Reshaping a minibinder's interface with SsgA

The starting design was a helical minibinder of 92 residues, aimed at SsgA, a sporulation and cell division protein from Streptomyces.

Target sequence: MSPVIEVHARARLITDGPLTRPVPVDLRYDAADDPRTVHITLPDGTDWAFGRDLLERGLRTPIERGAVRVWPCGRTQLIVELHSTDGVEVFQFEIRTLIRFLARTRAQAPATAAPPEGTAEKPPSRTTPRTDRGAQPAHG

Starting binder sequence: MSPAQKAYNLLKEIFEEYEKTGKIGNLKLLYAIMNLQQALISAGREDEFDRVHERLMKAVSMSNEEAFRELVRIFEGDDGMLEILEEIIKSE

Computed backbone of the complex, before any changes:
Amino acid sequence: MSPVIEVHARARLITDGPLTRPVPVDLRYDAADDPRTVHITLPDGTDWAFGRDLLERGLRTPIERGAVRVWPCGRTQLIVELHSTDGVEVFQFEIRTLIRFLARTRAQAPATAAPPEGTAEKPPSRTTPRTDRGAQPAHG
Amino acid sequence: MSPAQKAYNLLKEIFEEYEKTGKIGNLKLLYAIMNLQQALISAGREDEFDRVHERLMKAVSMSNEEAFRELVRIFEGDDGMLEILEEIIKSE
């Protein structure tokens, strides 16, 4: 089985508050679980899962699908906006970090992992580490 | 509404909100930056965005006072970005 890809990265969580700092996040991909989905895991254990293809396309041009928006900001930054009913997370990454992560996912993903055309894009999902009803796999 | 007009409106709101409250809404600022980038690229002036991009993104992480001073320099001061937006809007 292919190993899980995990990249320890830094992202700035952009909120309305001042003096934001980069925080550590984990970028994760598990082709054996779902080759179409990537994860961003926050230090508090909150996990965001969303479409890998949205992240890849967002490296080149702004893309918005449902509650996900990904856009390059200048030549060095990537903005990932993830919206849910519980709130919104806006991540600012160095774009090279995401390029390297996605290159590793391509090396591991099946040759054609894209869903059939006409299928709805995978919506983002958010899970927290609270366990009052059992953990669910983070997939779309 | 065009990206240039959206960026202009958002920046105006940001300056008014700072003067009233002393606070910068960083999400609103980020959306202003996004629309500014789209406007400048569409106008063939991406190099003007490249000149200010790092300072704009740094403002998102500064104190409110430091961010406001940087935005004034970029938009109303030496970089003249507000005038550039107005030119783009007029040409639309």

The binder met the target mainly through its second and third helices. On helix 2, L27, L30 and M34 covered a largely hydrophobic patch made of the target's I14, W71, I79 and V90, while N26 reached the target loop around D16. Binder Q37, together with F49, D50 and H53 on helix 3, surrounded the target's P72 to R75 turn.

All structures and binding outcomes here were computed, and none was measured. Each mutant was built on the best design so far, called the reference, and compared with it.

The first mutant carried M34F, on helix 2, and what this did to predicted binding was strengthen it. Methionine had rested on the target's W71 alone, whereas phenylalanine also reached P62 and R69. A broad, rigid ring probably covered this surface better than a flexible chain, enough to outweigh a few contacts lost elsewhere. This mutant became the reference.

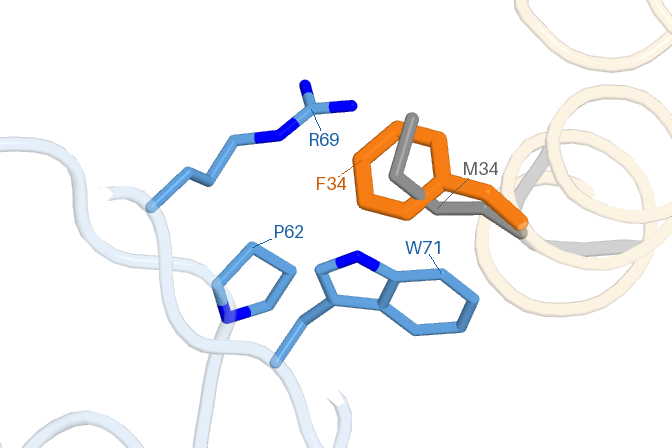
M34F beside target P62, R69 and W71, with the old side chain gray, the new one orange and target residues blue. In every panel, a dashed line is a polar contact in that particular model; a bond that most other predictions lack is treated as absent in the text.

The combination of L27I, L30W and Q38M, all on helix 2, was likely a major setback. L27 had lain against the target's D16, Q38 against P62, and L30 among I14, W71, I79 and V90. The mutant could not be placed reliably on the target. Tryptophan may have been too large for the leucine's space, though any of the three substitutions could have contributed.

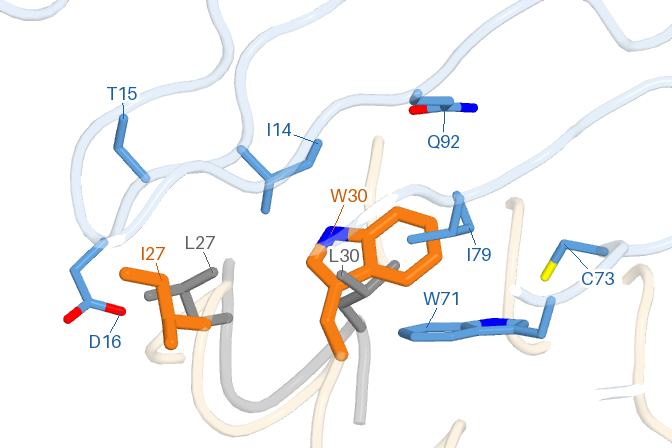
L30W and L27I near target I14, D16, W71 and I79.

With H53W introduced on helix 3, the binder's predicted affinity fell. Histidine had touched the target's G74 and hydrogen bonded to T76. Tryptophan spread over C73, G74 and Q77 but gave up that bond, and binder Q37 and F49 lost their hold on G74. The larger ring seems to have disturbed its neighbours around the turn.

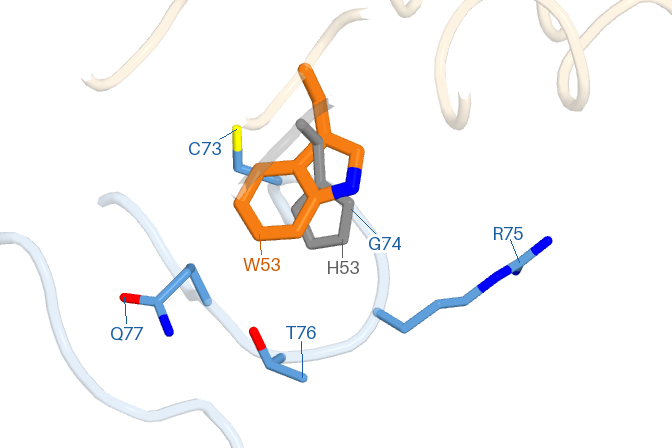
H53W beside the target stretch from C73 to Q77.

Next the binder was modified through Q37W and V60I, and its computed affinity dropped sharply. Glutamine had hydrogen bonded to the backbone of the target's P72 and G74, while tryptophan merely lay against the turn. On helix 3, isoleucine touched target I14 just as valine had. That made the lost hydrogen bonds the likelier cause, although neither substitution was tested alone.

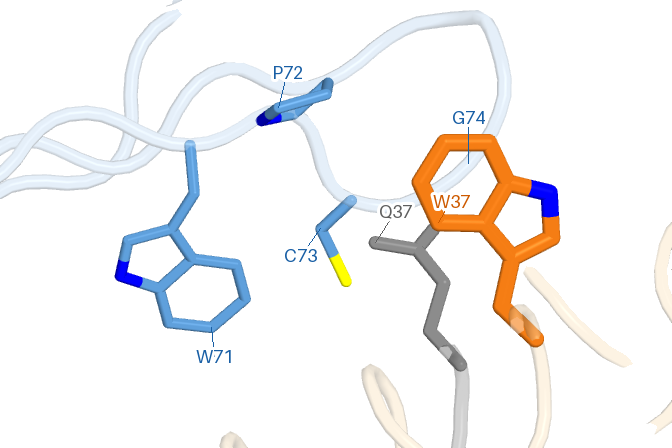
Q37W beside target W71, P72, C73 and G74.

L27N, on helix 2, seemed to hurt binding in the prediction. Asparagine kept the leucine's contact and backbone hydrogen bond with the target's D16, and even added a side-chain bond to it. The contacts therefore did not explain the result. One possibility is that a polar group cost too much to strip of water at the edge of the hydrophobic patch.

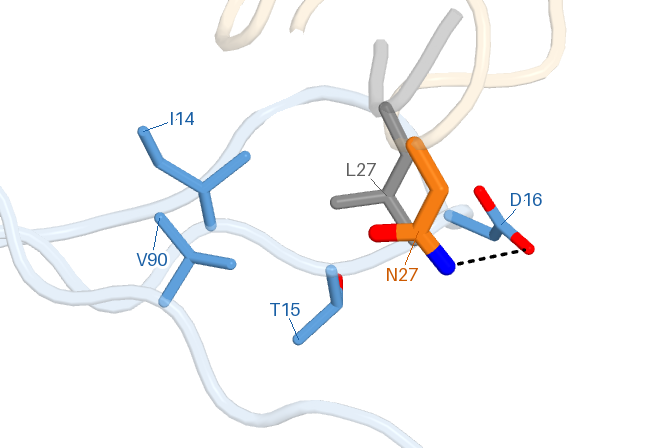
L27N near target I14, T15, D16 and V90.

D50W, on helix 3, was best thought of as a large downgrade to predicted binding. Aspartate had formed a salt bridge with the target's R75, which a neutral tryptophan could not replace. The ring settled against G74 instead, while binder Q37 and H53 lost their hydrogen bonds to G74 and T76. The charge pair may have helped keep this whole region aligned.

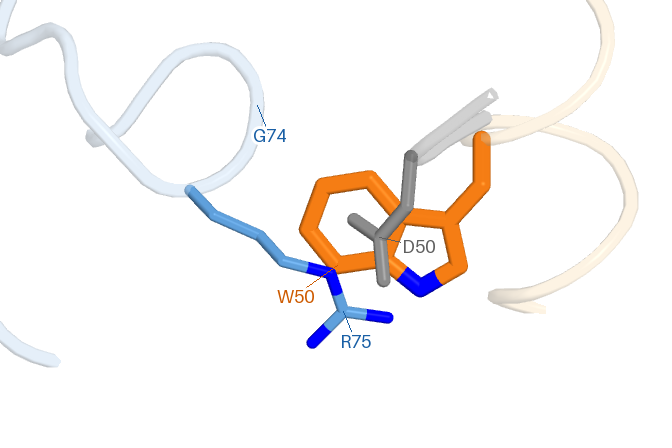
D50W beside target G74 and R75.

What F34Y and Q37E together did to modelled binding was weaken it greatly. Tyrosine kept the target's P62 and W71 but let go of R69. Glutamate gained a salt bridge with R75 and lost the glutamine's bonds to the P72 and G74 backbone. A carboxylate cannot donate hydrogen bonds as an amide can, which may have mattered, but the tyrosine could share the blame.

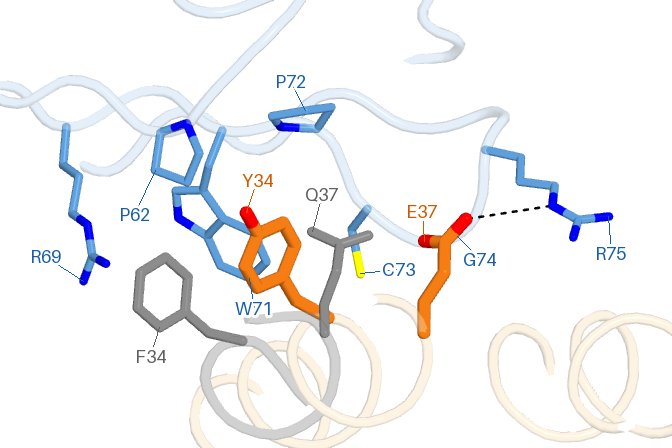
F34Y and Q37E near target P62, R69, W71 and the P72 to R75 turn.

Pairing L30A with F49Y was likely a serious setback. Of the leucine's target partners, I14, W71, I79 and V90, alanine reached only W71, presumably leaving a gap. Tyrosine on helix 3 lost the phenylalanine's contacts with target C73 and G74, and binder D50 lost its salt bridge. Both parts of the interface suffered, so the substitutions could not be judged separately.

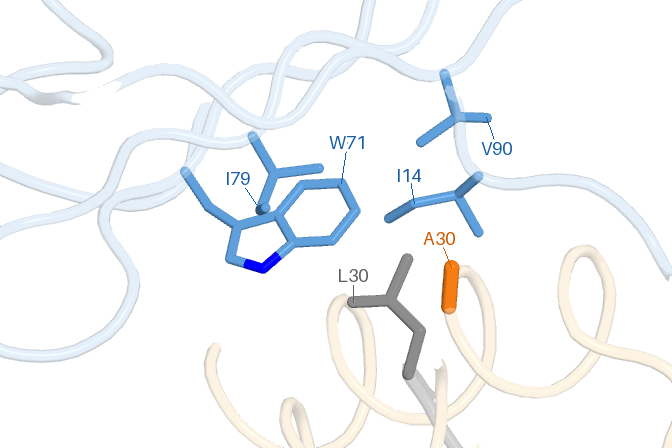
L30A facing target I14, W71, I79 and V90.

With E76Y introduced, predicted affinity held roughly steady. This binder position lay on helix 4, where neither glutamate nor tyrosine made lasting contact with the target. The new ring had no partner to work with, and the reference stayed as it was.

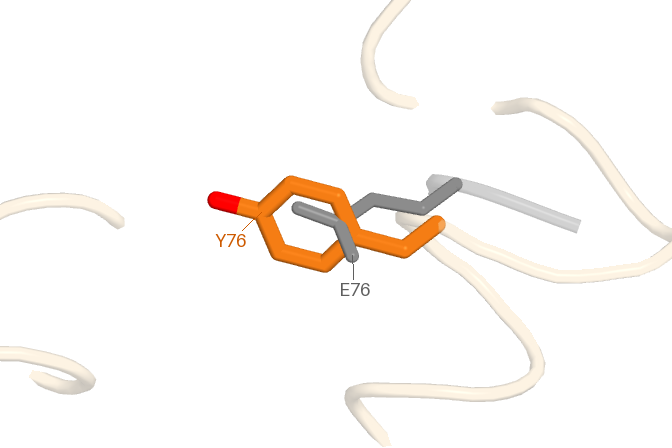
E76Y, with no target residue close enough to be drawn.

The binder was then altered through Q38M and S61Y, and its expected affinity fell. Methionine touched the target's P62 as glutamine had. At the end of helix 3, serine had only grazed target R12, L19 and T20, while tyrosine pressed against R12, L19 and Q92 and hydrogen bonded to Q92. However, binder N26 lost its bond to G17, and Q37 and F49 slipped from G74. The local gain may have come at the cost of the overall fit.

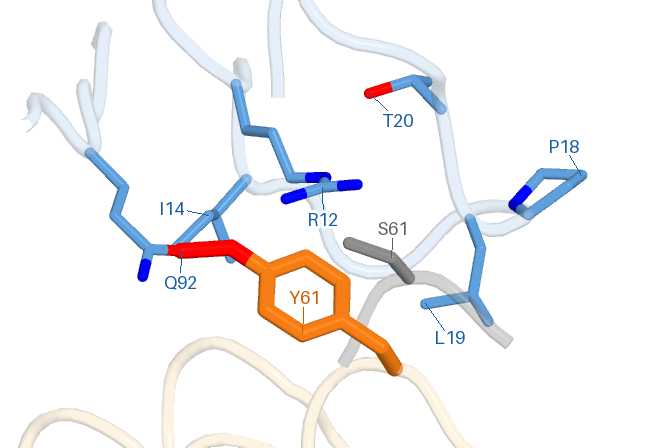
S61Y near target R12, L19, T20 and Q92.

The trio of L30K, F34W and E54K appeared to hurt predicted binding badly, and no trustworthy complex emerged. Lysine at 30 brought a charge to the hydrophobic patch, and tryptophan enlarged the ring that had covered the target's P62, R69 and W71. On helix 3, the other lysine replaced a glutamate that had hydrogen bonded to target T76. Burying a charge was a plausible problem, though it was not isolated.

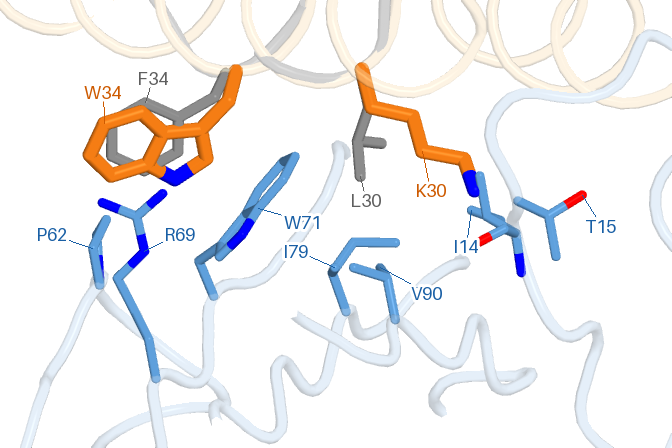
F34W and L30K laid onto the earlier design's pose, near target I14, P62, R69, W71 and I79.

Combining F34Y, Q37E and H53Y amounted to a steep downgrade in computed binding. Tyrosine at 53 preserved the histidine's contact with the target's G74 and its bond to T76. Tyrosine at 34 again lost R69, and glutamate paired with R75 and bonded to the G74 backbone but not to P72. Since F34Y and Q37E had already fared poorly together, this said little about H53Y beyond its failure to rescue them.

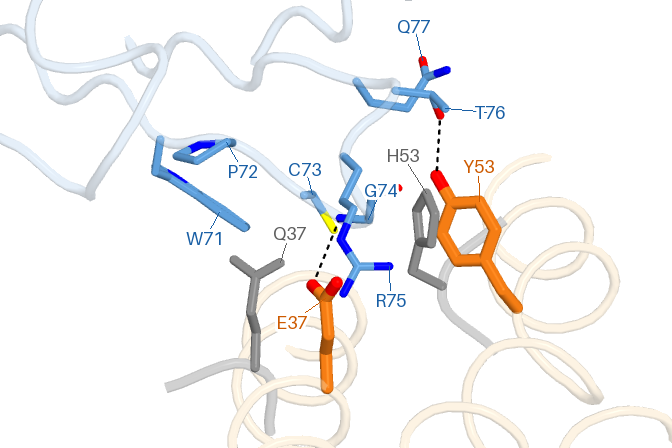
H53Y and Q37E around the target stretch from W71 to Q77.

What N26D did to predicted binding was weaken it. Asparagine, early in helix 2, had hydrogen bonded to the backbone of the target's G17 and P18. Aspartate lost those bonds and only brushed I14 and T20. It had no side-chain donor to offer backbone carbonyls, and its charge may have been unwelcome near target D16.

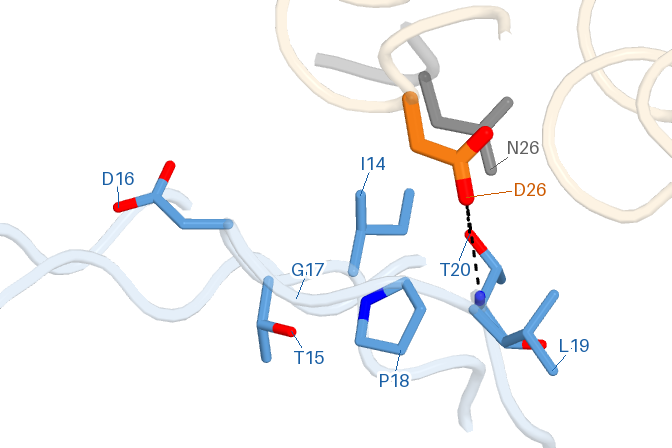
N26D beside the target loop from I14 to T20.

The set of M1P, N26F and A32G was likely an improvement. Binder positions 1 and 32 had no consistent target contact before or after. Phenylalanine gave up the asparagine's bonds but lay across the target's D16, G17 and P18, with its own backbone bonding to D16. Binder M62 also gained a backbone bond to target L19. Glycine and proline offer a good resting place for a ring, so N26F was the likeliest contributor, though it was never tested alone. All three substitutions passed into the new reference.

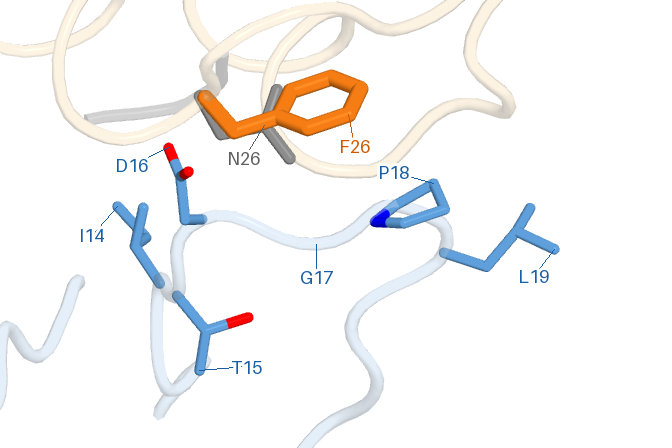
N26F beside target D16, G17 and P18.

With F26E, L30M and H53W introduced, modelled affinity plunged and the binder's position became uncertain. Glutamate replaced the ring on the target's D16 to P18 loop with a negative charge. Methionine replaced the leucine on the hydrophobic patch, and tryptophan removed the histidine bonded to target T76. An acid at 26 and H53W had each been unfavorable before, so the methionine's role remained unclear.

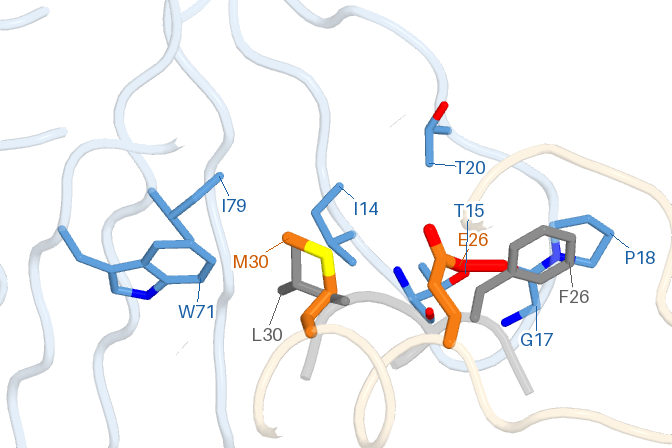
F26E and L30M near target I14, G17, P18, W71 and I79.

Through Y31R and E54L the binder was modified again, and its predicted affinity rose. Tyrosine on helix 2 had only skimmed the target's strands, whereas arginine formed a salt bridge with E81, despite the like charge of target R69 nearby. Glutamate at 54 had by now made little contact with target T76, and leucine rested against Q77. Either new interaction could have offset the loss of binder L30's contact with V90 and F34's with R69. This mutant became the reference.

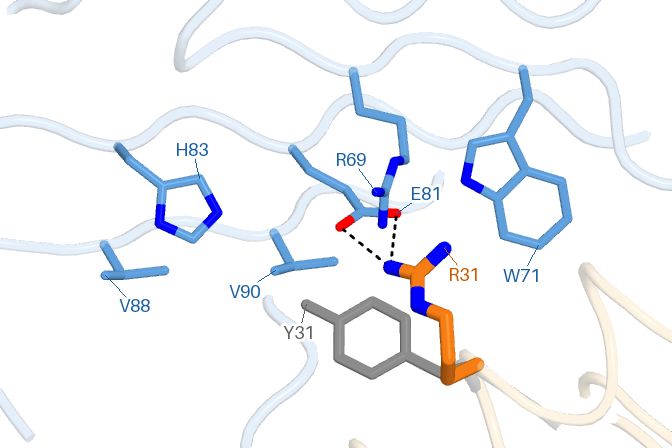
Y31R near target R69, W71 and E81.

M57R, on helix 3, looked very damaging to predicted binding. Methionine had nestled against the target's C73 and Q92, and with arginine there was no dependable binding arrangement. The site probably lacked the room or the acidic partner needed for a long, charged side chain.

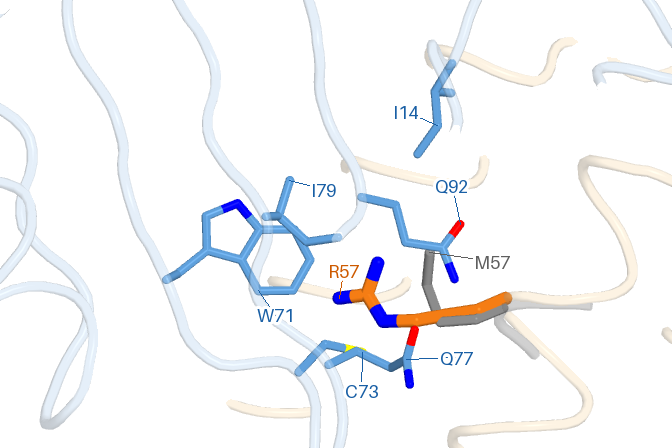
M57R laid onto the earlier design's pose, near target C73, I79 and Q92.

The best design overall carried M1P, N26F, Y31R, A32G, M34F and E54L. It was predicted to bind far better than the start, with a confidently modelled interface.

Final binder sequence: PSPAQKAYNLLKEIFEEYEKTGKIGFLKLLRGIFNLQQALISAGREDEFDRVHLRLMKAVSMSNEEAFRELVRIFEGDDGMLEILEEIIKSE

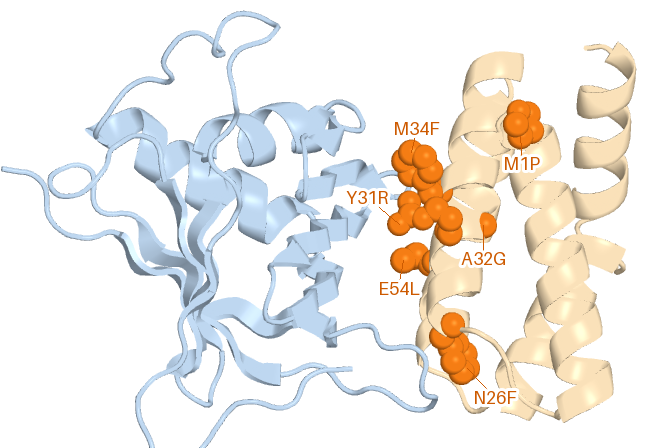
The whole final complex, with the target pale blue, the binder pale orange and side chains that differ from the start as orange spheres.

Against SsgA, the predictions favored a hydrophobic centre of carefully sized side chains: binder L27 and L30 by the target's I14, with L30 also reaching W71 and I79, F34 over P62 and W71, and M57 against C73 and Q92. Around the target's turn they favored keeping the amide of Q37 for the backbone, the acid of D50 for R75, H53 for T76 and F49 for C73 and G74. Phenylalanine at 26 on the D16 to P18 loop, arginine at 31 opposite E81 and leucine at 54 beside Q77 were also favored, though only as parts of combinations.

The predictions argued against an acid at binder position 26, asparagine at 27, arginine at 57 and tryptophan at 50 or 53. Every mutant that replaced L30 or Q37 also fared much worse, always alongside other substitutions. Added contacts tended not to pay when they disturbed the binder's hold on the target's P72 to R75 turn.